Side-chain swaps in a minibinder against a DUF4440 protein

The target was a DUF4440 domain-containing protein from Gammaproteobacteria. Its site consisted mostly of β-strands, with adjoining loops, and mixed aliphatic, aromatic and charged side chains.

Target sequence: MDNALEQRLKDIQPLLQELWPALARSLTQAELPALEVLGTAPSHIELRKDVYDQTHALFMEWRSALESYLGHLIVHANGRCYAEFDVLCAHPTKPKWVVEAVTAWGQQGAVKTELRLLPALE

Starting sequence of the 94-residue helical binder: RERSLRLLAKFREVKSILFRRGSVDDESAKEVLVEVFDEEELRLVAKMYERGEEEQDESPFERAFREGFPVPAAPKKGWREVLAEAVEEKRRRS

A model of the two together, with the target as the first chain:
């Protein structure tokens, strides 16, 4: 179990080397503060059975010192991934919006990023 | 905007509970939402997600799902629909 998890983590290092800078660039381009957790070791990592097939996905979660959720990354057996990290701040140029999270998805060589925005309550 | 951010910070508690269970099914997500938020808070968060989807054709989660197979770190229906169901459940219990 632990050896399989370690091997999966080693296998995805090229993806992670692409993923972390992509997320950081998305924040910088939107004039948002950097997230210090990007690129750090996850607070929790495990293999979980994928809900869509008979394979196992690699789950990673980042937590604050108070054990509060900060973000997560899922990498499926086929190499596709989804990452989401909380930003939780006012949008710097859209006054009626807040930035909930920065997201990324795709696979090695083809990672996309997007901010998840929600309208602020009046 | 400060109230919105406080509600979203509280929403982290829901995510923490569900993610640590290792399986985020839609019913579990609804039950945790009903437990963590009072009725007014739940209605406001649901409104934020509903209005967010009205302003966007496709959320990042929906786009990622269409392009791949994310294991849910969020409910399969998405937060908008589960939140709407949680609001309805809260109303029925009152």
């Amino acid at each position: 179990m632990d050896n399989a998890l370690e091997q999966r983590l080693k296998d995805i290092q090229p993806l992670l080397q692409e993923l972390w800078p992509a997320l950081a660039r998305s924040l910088t381009q939107a004039e948002l503060p950097a997230l210090e957790v990007l690129g750090t070791a996850p607070s929790h990592i495990e293999l979980r059975k994928d809900v869509y097939d008979q394979t196992h996905a690699l789950f990673m979660e980042w937590r604050s010192a108070l054990e509060s959720y900060l973000g997560h990354l899922i990498v499926h057996a086929n190499g596709r991934c989804y990452a989401e990290f909380d930003v939780l701040c006012a949008h710097p140029t859209k006054p009626k919006w807040v930035v909930e999270a920065v997201t990324a998805w795709g696979q090695q060589g083809a990672v996309k990023t997007e901010l998840r925005l929600l309208p602020a309550l009046e | 905007r400060e109230r919105s951010l406080r509600l979203l910070a509280k929403f982290r508690e829901v995510k923490s509970i569900l993610f640590r269970r290792g399986s985020v099914d839609d019913e579990s997500a609804k039950e945790v939402l009903v437990e963590v938020f009072d009725e007014e808070e739940l209605r406001l968060v649901a409104k934020m997600y509903e209005r967010g989807e009205e302003e966007q054709d496709e959320s990042p989660f929906e786009r990622a799902f269409r392009e791949g197979f994310p294991v849910p770190a969020a409910p399969k229906k998405g937060w908008r629909e589960v939140l709407a169901e949680a609001v309805e459940e809260k109303r029925r219990r009152s």

All structures were computer models, and effects on binding were predicted from them rather than measured. Each design was compared with the parent sequence, meaning the best one up to that point, and its swaps were kept only if it ranked better.

S4Y+L5T, in binder helix 1, ranked worse. L5 had rested against target L88, C89 and V98, whereas the smaller, polar threonine found no stable partner. Y4 still touched target A120 but lost serine's hydrogen bond to the target L121 backbone. Either loss could have contributed.

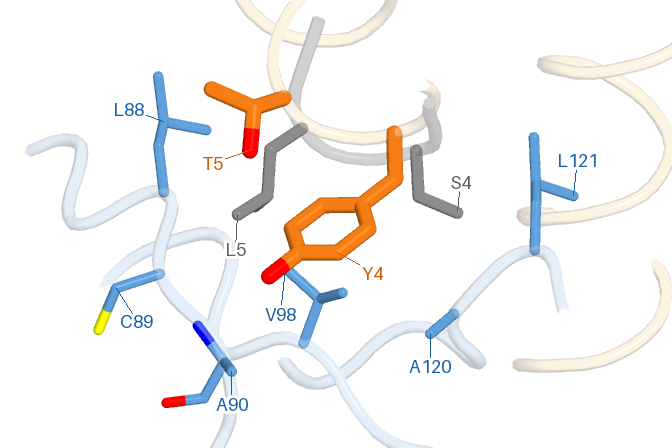
S4Y+L5T near target L88, C89, V98, A120 and L121, with old side chains gray, new ones orange and target residues blue. Here and below, any dashes link polar atoms that lie close in one sampled model; the discussion ignores those that don't recur across predictions.

A9L left the ranking about the same. Leucine packed against target L88, which alanine had only grazed, but the added hydrophobic contact brought no net benefit.

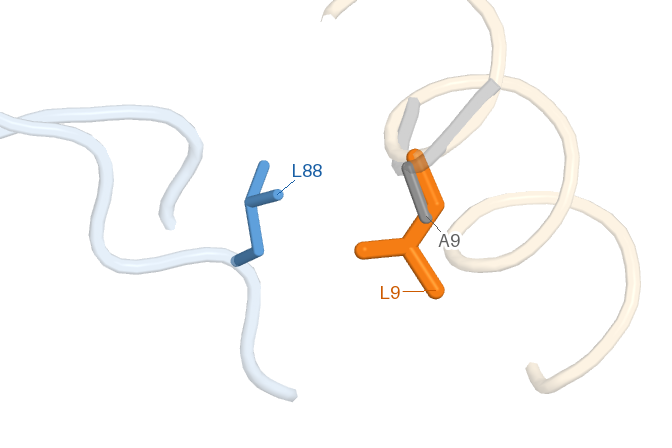
A9L beside target L88.

With F19H+R20G, the design ranked level with the parent sequence. Histidine preserved the ring packing against target F59, E61 and H72 and added a hydrogen bond to E61. Glycine gave up a salt bridge to target E67 but also removed a positive charge beside target R63, so gains and losses may have cancelled.

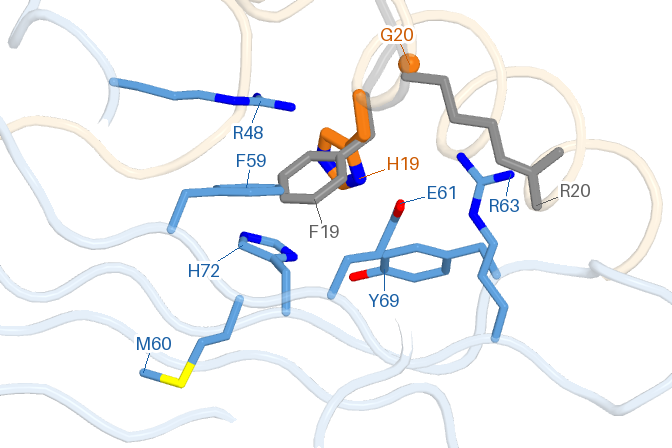
F19H+R20G with target R48, F59, E61, R63 and H72.

F11S+M48E ranked far worse. In the parent sequence, M48 of helix 3 lay against target L118 and L121, while F11 only brushed target E100. The variant could not be placed reliably, leaving its contacts unknown. A charge facing two leucines could be costly, as could removing phenylalanine from the binder's own fold.

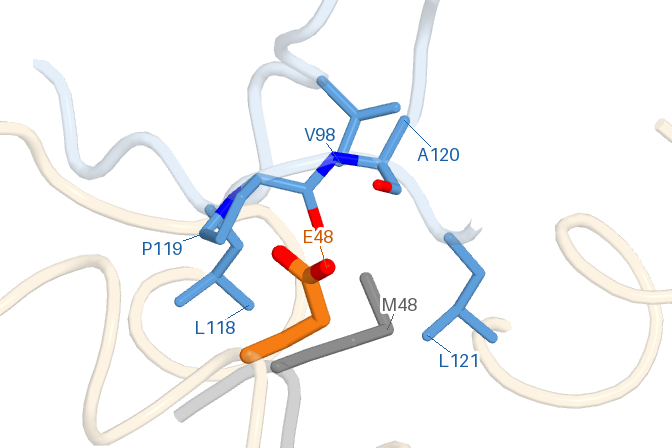
M48E, laid onto the parent's pose, near target L118, P119 and L121.

L44E made no appreciable difference to the ranking. Glutamate contacted target L121 as leucine had, perhaps using its methylene groups while leaving the charge in solvent.

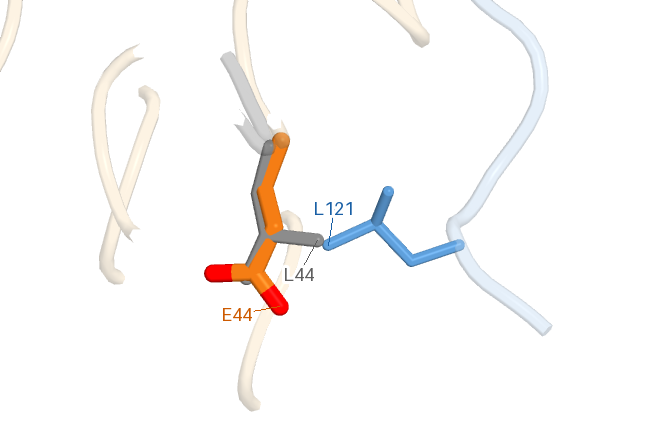
L44E next to target L121.

F61A+F65H, in helix 4, ranked better and became the parent sequence. Alanine settled against target Y82, which F61 had scarcely touched, while histidine kept little of F65's contact with target Y52. Binder E13 gained a salt bridge to target R63, and binder S16 traded its hydrogen bond to the target Y69 backbone for bonds to target E61 and R63. Less bulk may have let the binder seat differently, although neither swap was tested alone.

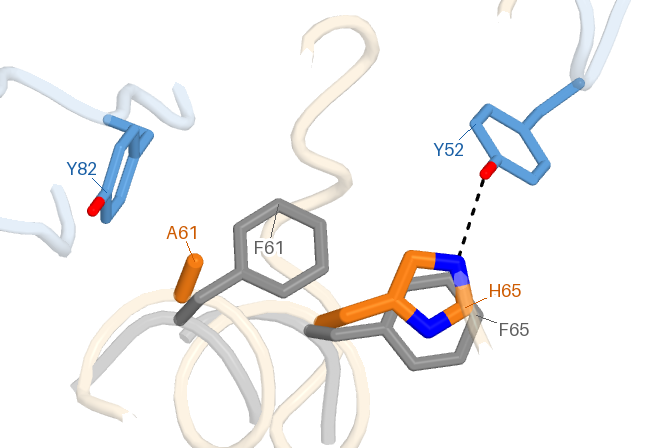
F61A+F65H with target Y82 and Y52.

The R21M design ranked worse. Both side chains made only marginal contact with target R48, so the local contacts offered no explanation. Elsewhere, the polar links from binder E13 and S16 to target R63 and E61 disappeared, suggesting an indirect effect.

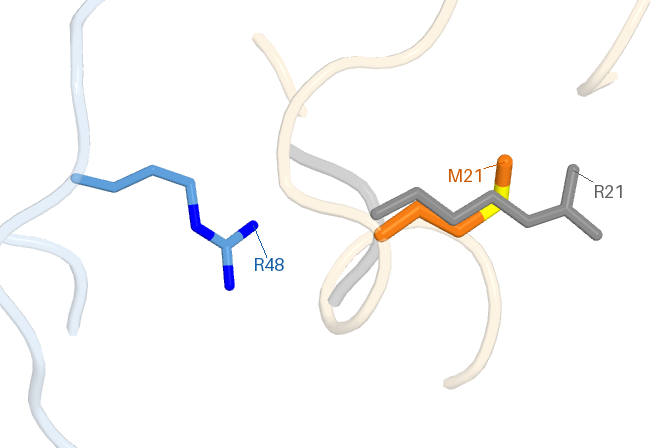
R21M near target R48.

D57G+A73T ranked better, and both loop swaps were carried forward. Threonine formed a hydrogen bond to target H72, where alanine had made no persistent contact. Position 57 had no steady target partner before or after, though glycine may have eased the turn beside binder Q56, which now leaned on target W97 and L117. The two contributions were not separated.

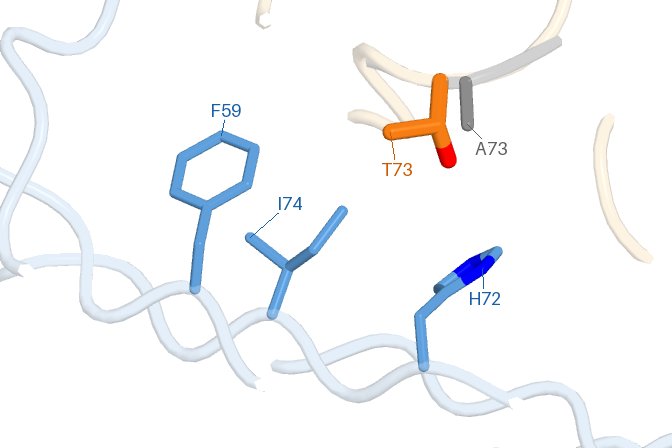
A73T with target F59, H72 and I74.

For R1K+L5I, the ranking was essentially unchanged. Lysine lay against target A90, P95, V98 and A120 and hydrogen-bonded to the P95 backbone, where the parent's arginine made only glancing contacts. Isoleucine retained target L88 and C89 but lost V98, possibly offsetting that gain.

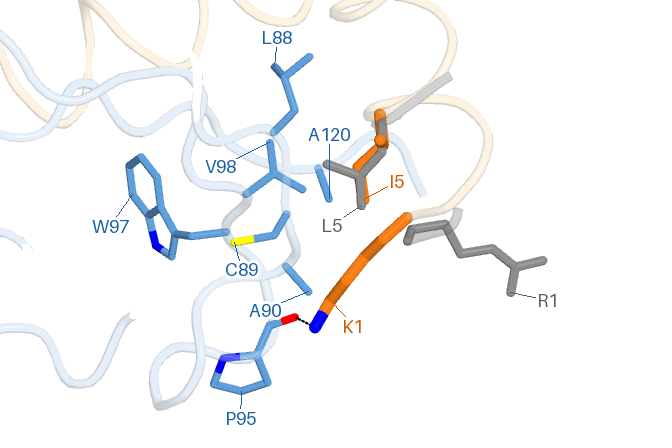
R1K+L5I among target L88, C89, A90, P95 and V98.

R12A ranked better and entered the parent sequence. Arginine had formed a salt bridge with target D86, touched target L88 and hydrogen-bonded to the target Y69 backbone; alanine kept only the packing against Y69. However, binder S16 regained its hydrogen bond to target E61, and binder Q56 gained one to the target L115 backbone. The long side chain may have cost more in fit and desolvation than its salt bridge repaid.

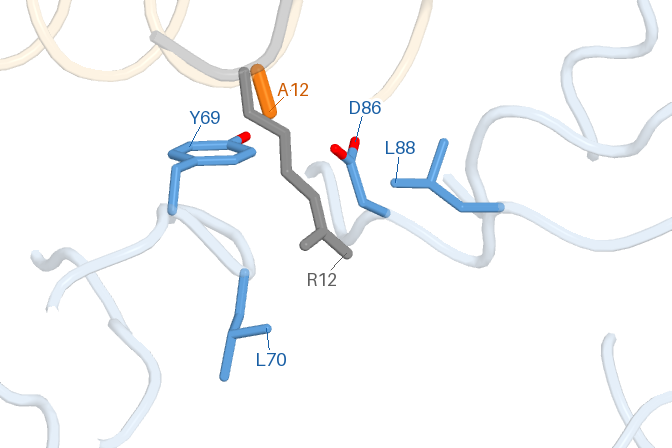
R12A with target Y69, D86 and L88.

The design carrying L8F+P60T ranked worse. Phenylalanine kept target L88 but exchanged E100 and L118 for V98, and binder L5 lost its hydrophobic contacts, as though displaced by the ring. Threonine hydrogen-bonded to target T103 and E114 but lacked proline's contact with target R116. The new polar bonds apparently did not compensate for the disturbed packing.

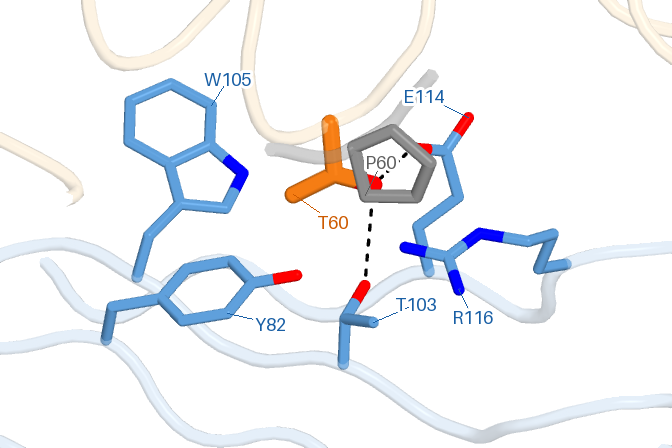
P60T with target Y82, T103, W105, E114 and R116.

R1F+K15V ranked worse than the parent sequence. Phenylalanine retained arginine's contacts with target A90 and V98 and added K96 and A120. Valine still touched target Y69 but could not replace lysine's salt bridges to target E84, D86 and E100. Leaving this acidic cluster without its countercharge was the likelier cause, though K15V was not tested alone.

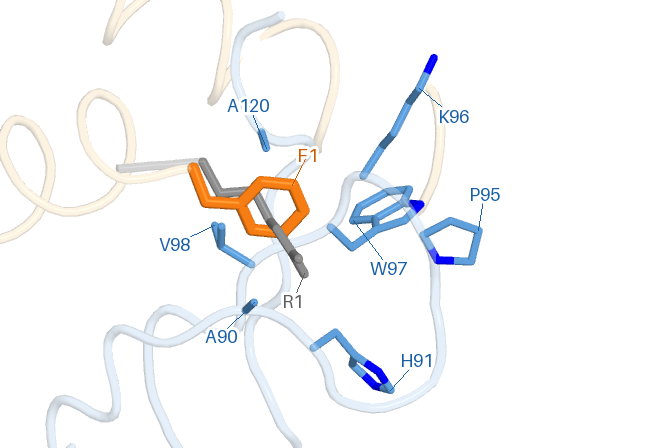
R1F near target A90, K96, V98 and A120.

A12W+S16W gave a worse-ranked design. W12 reached beyond alanine's partner, target Y69, across the acidic cluster, and binder K15 lost its salt bridge to target D86. W16 lay against target E61, R63 and Y69 without serine's hydrogen bond to E61. The large rings covered more surface, but seemingly at the expense of useful polar pairings.

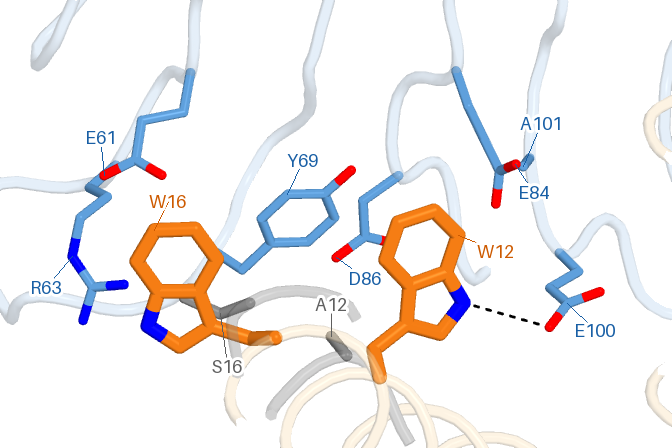
A12W+S16W with target E61, R63, Y69, E84, D86 and E100.

On its own, S16F ranked worse. Like tryptophan, phenylalanine contacted target E61, R63 and Y69 and forfeited the hydrogen bond to E61. Both results were consistent with a preference for a small hydrogen-bond donor at this charged patch.

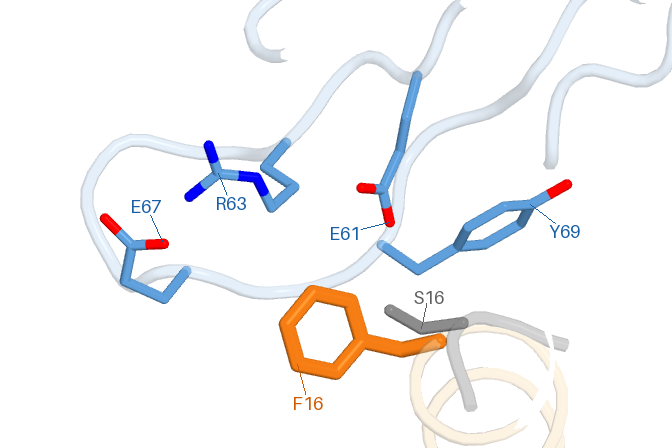
S16F beside target E61, R63 and Y69.

L33A, in helix 2, ranked neither better nor worse. Neither side chain engaged the target, and the interface contacts were unchanged.

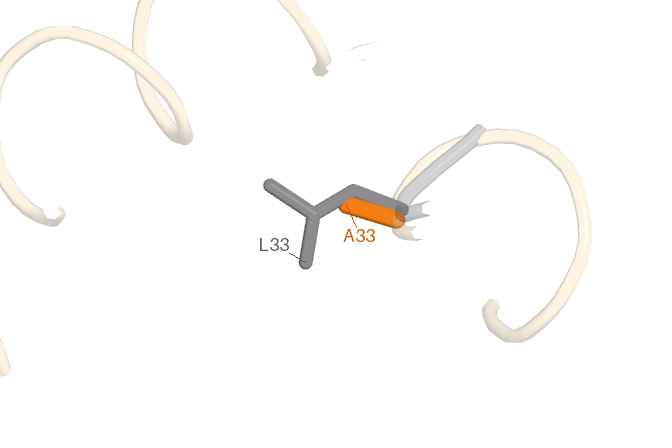
L33A, with no target residue close enough to draw.

Swapping in a larger side chain with A64I made the design rank worse. Isoleucine met target Y82 and W105 as alanine had, but binder P60 lost target T103 and R116, and binder R63 lost target W105. The β-branched side chain probably propped helix 4 away from the strands.

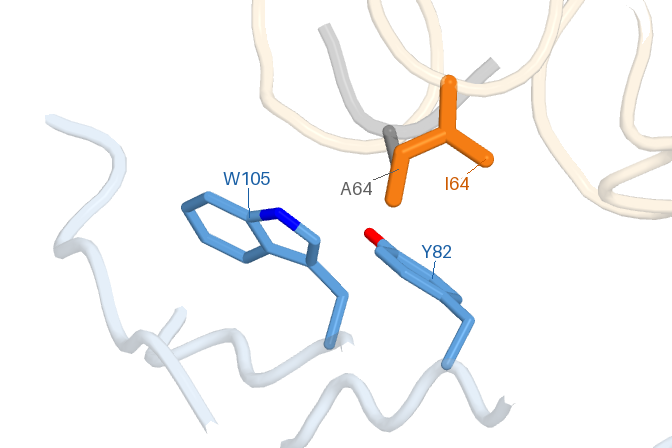
A64I with target Y82 and W105.

E55P+K76E ranked worse. Proline lost glutamate's packing against target W97, and neighboring binder Q56 lost its hydrogen bonds to the backbone of target L115 and L117. Lacking an amide hydrogen, proline may have distorted the end of helix 3. K76E removed only a faint contact with target Y52, although the charge reversal could also have mattered.

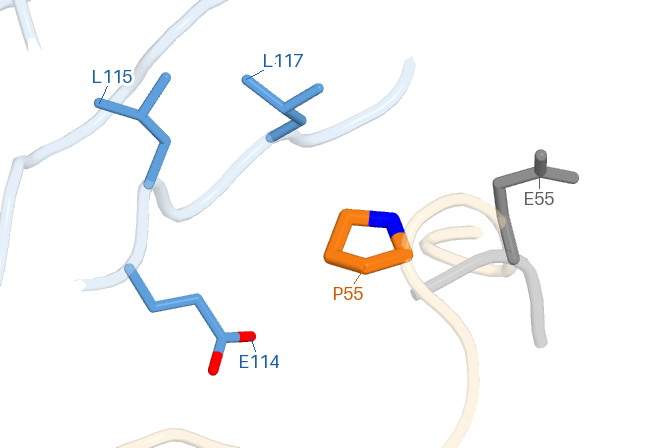
E55P, with the old binder laid onto the new pose, near target E114, L115 and L117.

The R1Y+K76D design ranked worse. Tyrosine kept arginine's contacts with target A90 and V98 and added a hydrogen bond to the target K96 backbone, while aspartate, like lysine, only skimmed target Y52. These contacts did not explain the result, although elsewhere binder F19 lost target H44 and binder M48 lost target L118.

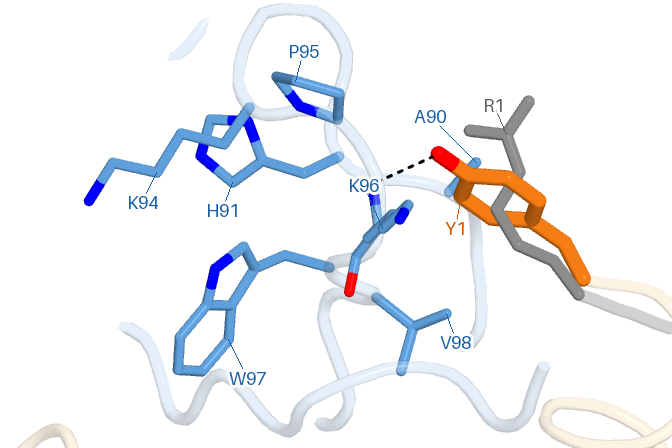
R1Y near target A90, K96 and V98.

The best design overall combined R12A+D57G+F61A+F65H+A73T. It ranked far better than the starting sequence, and its interface was predicted with confidence.

Final sequence: RERSLRLLAKFAEVKSILFRRGSVDDESAKEVLVEVFDEEELRLVAKMYERGEEEQGESPAERAHREGFPVPTAPKKGWREVLAEAVEEKRRRS

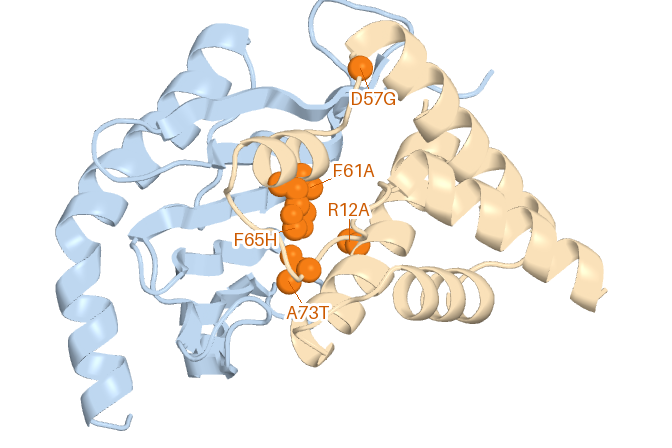
The whole final complex, with the target pale blue, the binder pale orange and side chains that differ from the start as orange spheres.

Taken together, the predictions favored aliphatic side chains at binder L5, L8 and M48, covering the hydrophobic patch of target L88, V98, L118 and L121. Along helix 1, they favored a small residue at position 12, a positive charge at 15 facing target E84, D86 and E100, and a small donor at 16 for target E61. A ring at binder position 19 lay over target F59 and H72. In helix 4, binder P60, A61 and A64 offered a compact face to target Y82 and W105, while binder Q56 and T73 supplied hydrogen bonds to the target backbone and target H72, respectively.

The clearest things to avoid were bulk at binder positions 16 and 64, arginine at 12 and methionine at 21. With less certainty, because the swaps came in pairs, the predictions also argued against polar replacements at 5, 11 and 48, loss of the charge at 15, proline at 55 and acidic residues at 76. Extra contacts alone did not reliably improve predicted binding, particularly when neighboring residues lost theirs.